The target, a SUKH-3 immunity protein from Ruminococcus: MKIYDEEIKKVLIRSGWNEDRNYDISEYIALYKQYGYDIPIKVKEVLSAFCGLVLKIPCYRYWNYYRVTGKNPGSEDDFYYIIHIDPKYFFSENCAKSEWLEARTYAKDMAAFLKIKDVYPFGHIPSRDCCFLEFYIGENGEFIGADEGACYCFGSSFEEGIKKIMTSSDTDFECF

The starting design, a 73-residue minibinder with three helices: MSGKRRRNFIALAEAVLADPALSTAKQRATVRPLLDQVLAGATEYDDRQVRRVKIVLFKYKFLKFEREEREGQ

Predicted structure:
Amino acid sequence: MKIYDEEIKKVLIRSGWNEDRNYDISEYIALYKQYGYDIPIKVKEVLSAFCGLVLKIPCYRYWNYYRVTGKNPGSEDDFYYIIHIDPKYFFSENCAKSEWLEARTYAKDMAAFLKIKDVYPFGHIPSRDCCFLEFYIGENGEFIGADEGACYCFGSSFEEGIKKIMTSSDTDFECF
Amino acid sequence: MSGKRRRNFIALAEAVLADPALSTAKQRATVRPLLDQVLAGATEYDDRQVRRVKIVLFKYKFLKFEREEREGQ
């Protein structure tokens, strides 16, 4: 997968990515299909590049706050978004059929609201600093975040989405 | 959960519970236990429970948005 911004490339390399990475996603393709997703080429590209990684994305919002106020946010982890690229998080093996149907319907409703053909669960930030953020990739590679009853398109591509997450203000994530 | 997000969650959860036209009994039963935990000041949550509730909250907002569009909003 091609990344053009050198700072983003360095961040991703530090997280274990490289340009030749081609993770075997065949197990994940089967899981997606079991839960009603037929993942398109753009989503396969993102999964093949990043699946299984824990991305350590600088949070420049906290860096700027610290630089301006002198107040340390408390730990090194507060300077980073820790994004787990683990599709299994979204697919419970013990889940009742009605629960996975609700999760599939949720993705369809999100896609409809954002005016995207479909969206595919991809990663999440564990409940620490960013409180239940989940990430989806849209049909054409759109980078989407979702929280408690809201969703937001961070960019038209994975790289654009990562850049937005790194540089965003606190209020950019309120959709409705 | 931050103060703003906590307030938004509580308001939305209470709206779901109060609007049987746009929520089912199962959905309300899903939302109520998490709302009670948040109101009681819980600081740790089951991620799967939170995810199920998020799905219900989003569905409610989506249905409300659709209703408002039909009514010429």

The target site included a helical stretch bearing Glu99, Tyr106 and Asp109, a loop from Ser127 to Leu133 leading into Glu134, and another loop around Glu148. All structures and outcomes here were computed predictions, and none was measured at the bench.

## Variant 1

Arg5→Asn + Phe58→Tyr changed the first and third helices of the starting design, which had no reliable placement on the target and thus no definable contacts. Computed binding went down. The variant was equally hard to place, leaving the cause unclear.

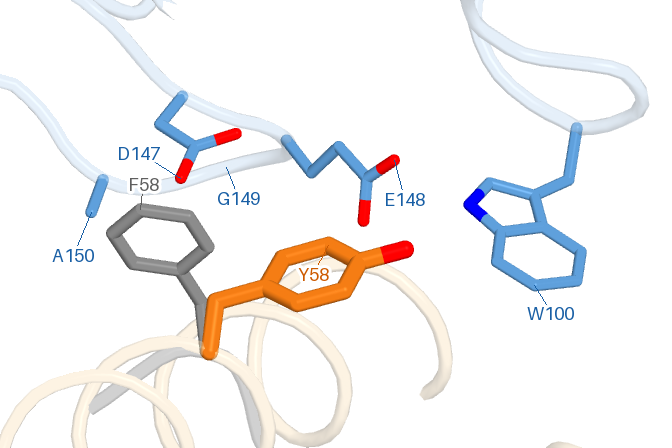
Phe58→Tyr near target Trp100 and Glu148, with the old side chain gray, the new one orange and target residues blue. In every panel, a dashed line is a polar contact in that particular model; the text follows the consensus of the predictions, so the two can differ.

## Variant 2

Lys54→Arg + Phe58→Val altered two third-helix residues with no known partners. The result was a predicted loss, with no dependable structure to explain it.

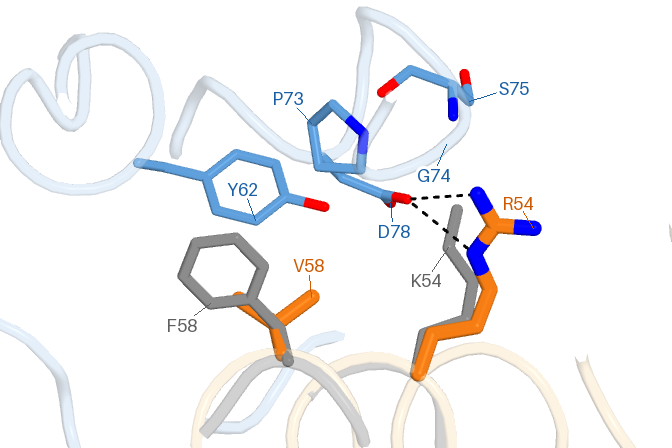
Lys54→Arg + Phe58→Val with target Tyr62, Pro73 and Asp78.

## Variant 3

Met1→Lys + Lys26→Leu added a charge at the N-terminus and removed one from the second helix, again without contacts to go on. The pair was expected to hurt. Docking remained uncertain, and the starting design stayed the parent.

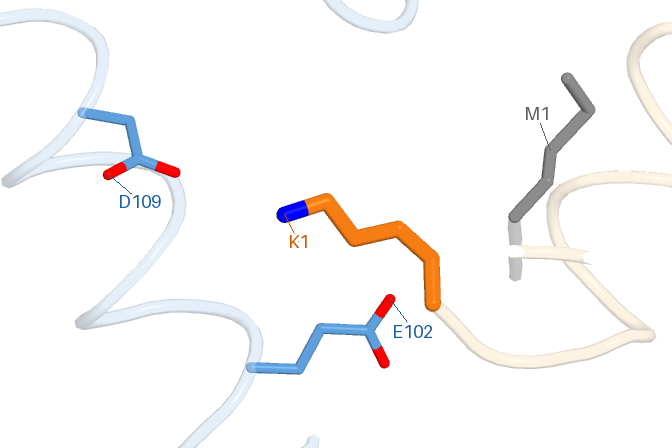
Met1→Lys with target Glu102 and Asp109.

## Variant 4

Arg5→His + Tyr45→Phe + Phe62→Leu changed the first helix, a loop and the third helix of the still unplaced binder. Computed binding went up sharply, and this variant became the parent.

A defined interface appeared. His5 lay against target Cys130 and Cys131 and hydrogen-bonded to Glu148. Phe45 met target Cys130 and Phe132, while Leu62 rested on target Asp109 and Phe176. The smaller side chains may have allowed a closer fit, though no mutation could be credited alone.

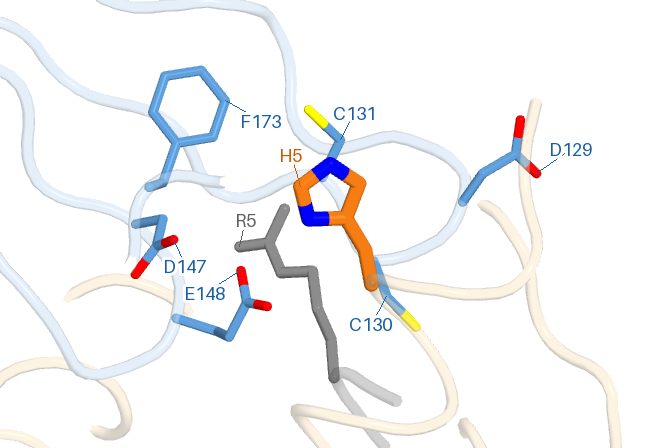
Arg5→His with target Cys130, Cys131 and Glu148.

## Variant 5

Next came Asn8→Asp + Lys59→Arg + Lys61→Tyr. In the first helix, Asn8 had hydrogen-bonded to target Glu148. In the third, Lys59 had formed a salt bridge with target Asp109, and Lys61 had touched target Gly149 and Phe176.

The predicted loss was large, and the binder no longer docked reliably. Placing an aspartate beside the target's glutamate may have caused repulsion.

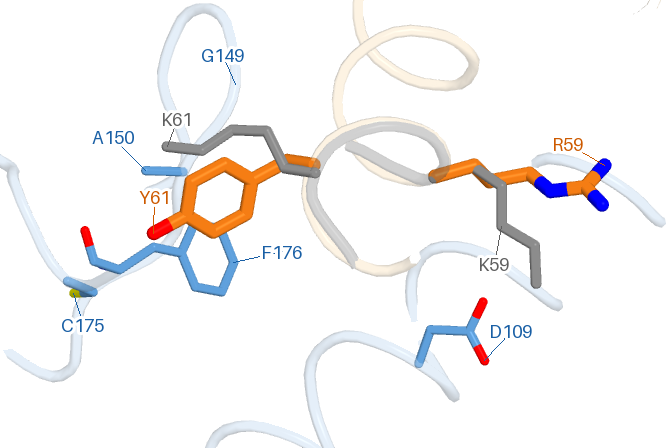
Lys59→Arg + Lys61→Tyr overlaid on the parent's pose, with target Asp109, Gly149 and Phe176.

## Variant 6

Ser2→Thr + Lys4→Arg + Phe58→Tyr changed two residues without steady contacts, along with Phe58, which sat among target Tyr106, Asp109, Met110, Cys151 and Phe176. Computed binding fell steeply, and the placement became uncertain. Tyrosine's hydroxyl might have been costly to bury in that largely nonpolar patch.

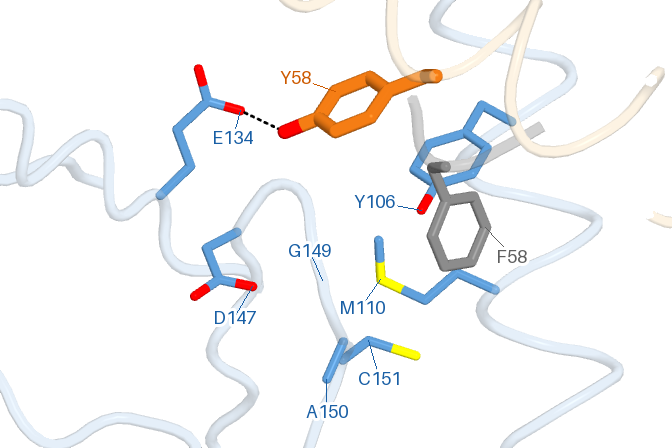
Phe58→Tyr with target Tyr106, Met110 and Cys151.

## Variant 7

Phe9→Met + Phe58→Asn replaced two aromatic rings, the first against target Phe132 and Glu148, the second in the target's Tyr106 patch. This was expected to hurt badly. No trustworthy complex emerged, plausibly because a small, polar asparagine could not cover the surface that phenylalanine had.

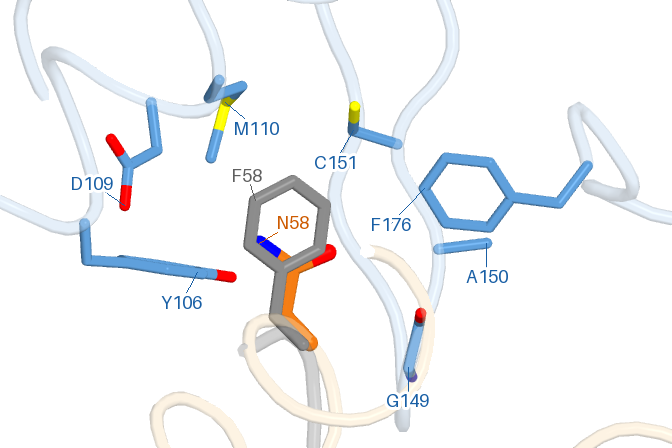
Phe58→Asn overlaid on the parent's pose, with target Tyr106, Met110 and Phe176.

## Variant 8

In Met1→Tyr + Arg51→Val, the methionine had only grazed the target. Arg51, in the third helix, had lain against target Tyr89 and Phe90, hydrogen-bonded to the latter's backbone and paired with Glu134.

A large predicted loss followed, with no settled binding mode. Valine has neither arginine's reach nor its charge, making it the likelier cause.

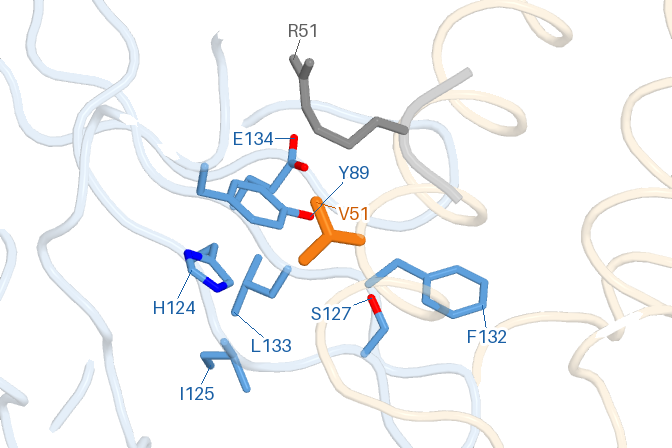
Arg51→Val overlaid on the parent's pose, with target Tyr89, Phe132 and Glu134.

## Variant 9

Asn8→Arg + Lys54→Tyr + Lys61→Thr replaced the partners of target Glu148 and Gly149, along with Lys54. That lysine had leaned on target Phe132 and Asp147, hydrogen-bonded to the backbones of Phe132 and Ala146, and formed a salt bridge with Glu134.

Computed binding dropped a long way, and no clear interface remained. A bulky, neutral ring probably suited the lysine's polar niche poorly.

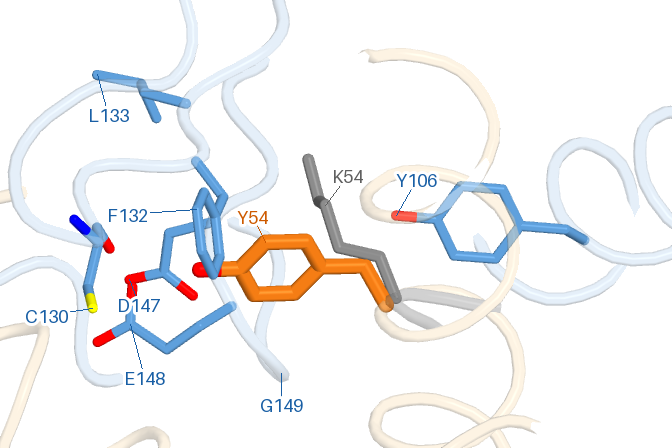
Lys54→Tyr overlaid on the parent's pose, with target Tyr106, Phe132 and Asp147.

## Variant 10

Thr43→Ile + Lys54→Glu changed a loop residue that bonded backbone to backbone with target Asp129, and reversed the charge facing target Glu134. The combination was expected to hurt greatly. The binder could not be placed with confidence, and repulsion between the glutamates was a likely reason.

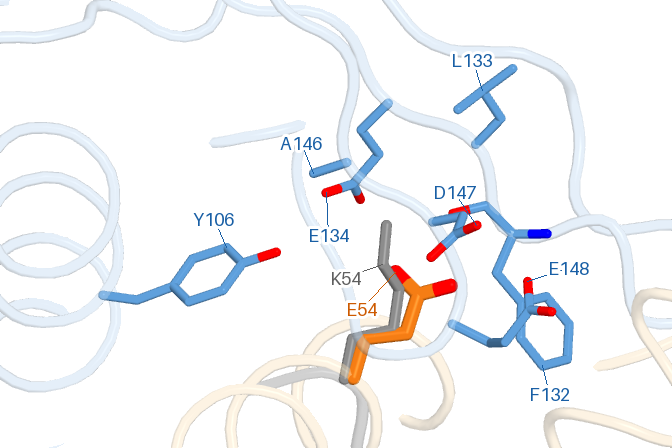
Lys54→Glu overlaid on the parent's pose, with target Phe132, Glu134 and Ala146.

## Variant 11

Pro33→Glu + Lys54→Arg + Lys61→Arg replaced a second-helix proline with no lasting contact, plus the lysines facing target Glu134 and Gly149. Computed binding went down.

Arg54 kept the salt bridge but lost the backbone bonds to target Phe132 and Ala146. Arg61 gained a hydrogen bond to target Gly149 and left Phe176. Charge alone seemed insufficient at position 54, where lysine's compact tip may have fitted better.

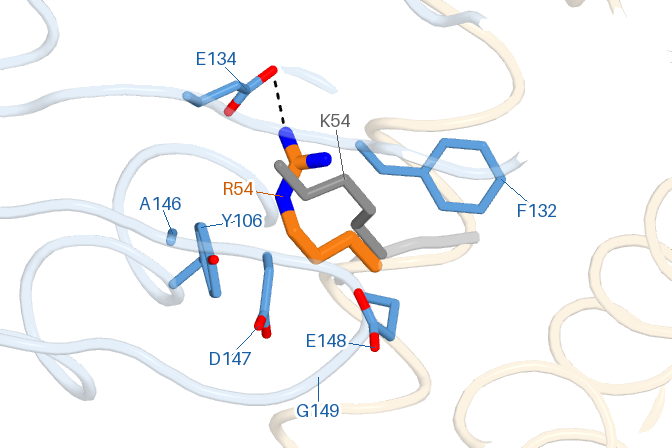
Lys54→Arg with target Phe132, Glu134 and Ala146.

## Variant 12

His5→Trp + Phe9→Val changed first-helix residues that together touched target Cys130, Cys131, Phe132 and Glu148. The outcome was a predicted loss.

Trp5 lay on target Phe132 without histidine's hydrogen bond, and Val9 reached only target Glu148. Despite new contacts elsewhere, binder Arg6, Val38 and Thr43 lost their hold on target Asp129 or Cys130, suggesting a shift away from that loop.

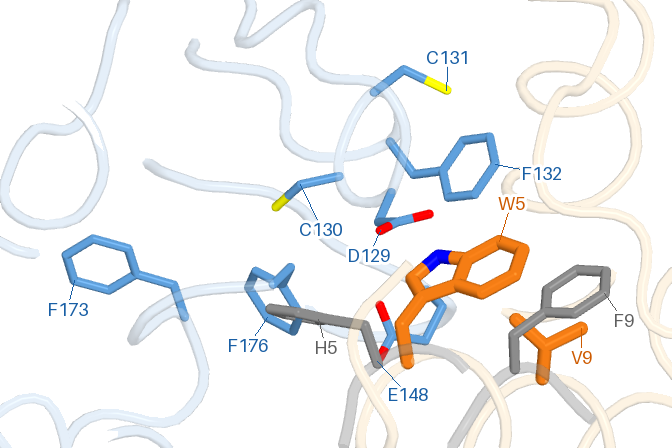
His5→Trp + Phe9→Val with target Cys130, Phe132 and Glu148.

## Variant 13

Met1→Ser + Lys61→Glu altered the loosely engaged N-terminus and the lysine resting on target Gly149 and Phe176. Computed binding went down heavily, leaving no credible docking. Another negative charge may have been unwelcome at this acidic site.

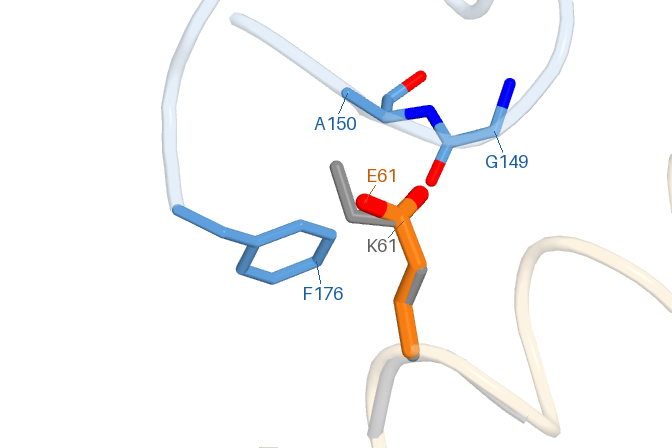
Lys61→Glu overlaid on the parent's pose, with target Gly149, Ala150 and Phe176.

## Variant 14

Ser2→Arg + Lys54→Asp + Leu57→Met replaced an unengaged serine, the lysine paired with target Glu134, and a third-helix leucine that brushed target Glu148. The predicted loss was severe, and the binder's position became ill-defined. Like glutamate at position 54, aspartate probably repelled the target's nearby acids.

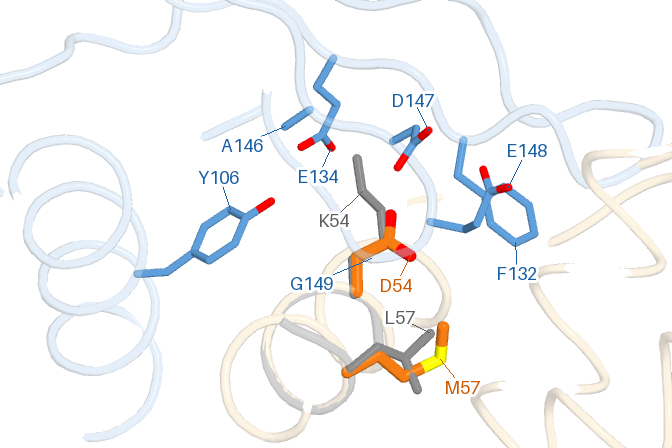
Lys54→Asp + Leu57→Met overlaid on the parent's pose, with target Glu134, Asp147 and Glu148.

## Variant 15

Arg48→Met + Arg52→Lys + Lys54→Asn all lay in the third helix. Arg48 had touched target Cys95 and paired with Glu99, Arg52 had skimmed that same glutamate, and Lys54 had bridged to target Glu134. Together the mutations were expected to hurt.

Lys52 took over the salt bridge to target Glu99, and Met48 found target Tyr89. Asn54, however, made only glancing contacts, probably being too short to reproduce lysine's bonds.

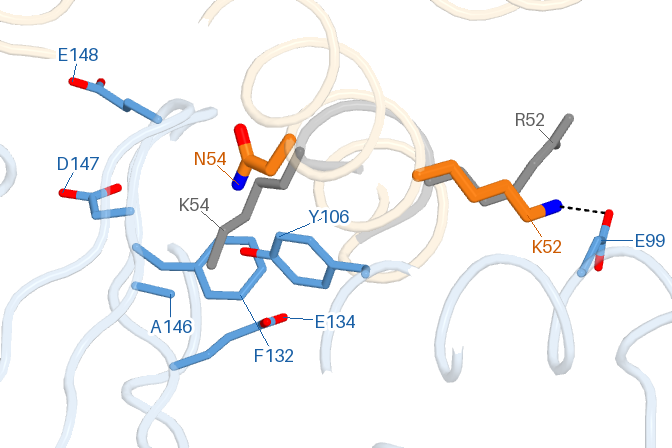
Arg52→Lys + Lys54→Asn with target Glu99, Phe132 and Glu134.

## Variant 16

Val50→Lys + Leu57→Ile changed a third-helix valine resting on target Phe132 and the leucine near target Glu148. The predicted gain was large, making this the new parent.

Lys50 kept the contact with target Phe132 and added hydrogen bonds to the backbones of Ser127 and Asp129. Binder Phe9 moved from target Phe132 to Cys130 and Cys131, and binder Glu44 met target Arg128. Since Ile57 remained only lightly engaged, the lysine was the likelier contributor, although it was never tested alone.

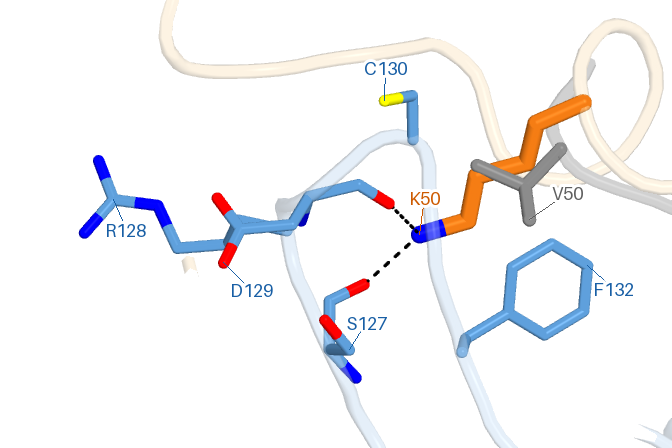
Val50→Lys with target Ser127, Asp129 and Phe132.

## Variant 17

Ser2→His + Arg52→His replaced a serine that now grazed target Glu174 and an arginine that now formed a salt bridge with target Glu99. Computed binding went down sharply.

His2 hydrogen-bonded to target Asp78, and His52 to target Glu102. These bonds from mostly neutral histidines may have been a poor exchange for the charge pair.

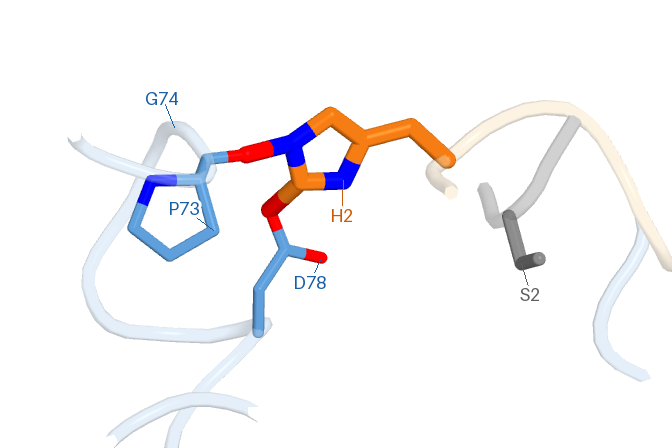
Ser2→His with target Pro73, Gly74 and Asp78.

## What this target wants

The best design was variant 16, carrying Arg5→His + Tyr45→Phe + Val50→Lys + Leu57→Ile + Phe62→Leu. It had a confidently modelled interface and a large predicted gain over the start.

Its sequence: MSGKHRRNFIALAEAVLADPALSTAKQRATVRPLLDQVLAGATEFDDRQKRRVKIVIFKYKLLKFEREEREGQ

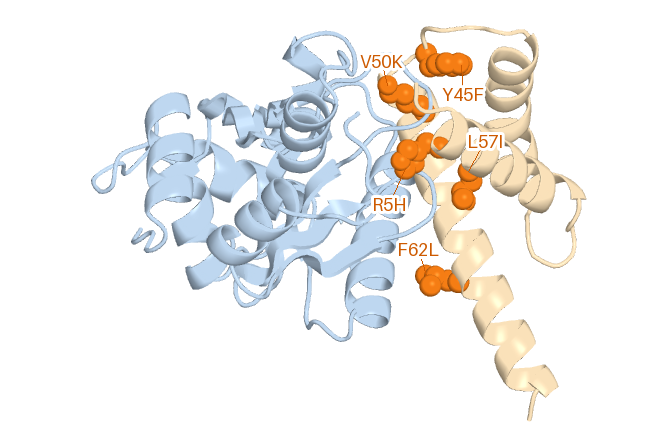
The final complex, with the target pale blue, the binder pale orange and side chains that differ from the start as orange spheres.

Because mutations always came in groups, lessons about single positions remained inferences. The predictions favored a positively charged third helix facing the target's acids: Arg48 and Arg52 at target Glu99, Arg51 and Lys54 at target Glu134, and Lys59 at target Asp109. Lysine seemed especially suited to binder positions 50 and 54, where its chain could lie on target Phe132 while its tip bonded to backbone.

They also favored nonpolar binder residues Ile55, Phe58 and Leu62 along the target's Tyr106 helix, with Phe9 and Phe45 against target Cys130. Modestly sized hydrogen-bond donors, binder His5 and Asn8, suited target Glu148.

The changes to avoid were those that accompanied predicted losses: acids at binder positions 8, 54 or 61, any tested replacement of Lys54 or Phe58, shorter uncharged residues for Arg51 or Arg52, and removal of the ring at position 9.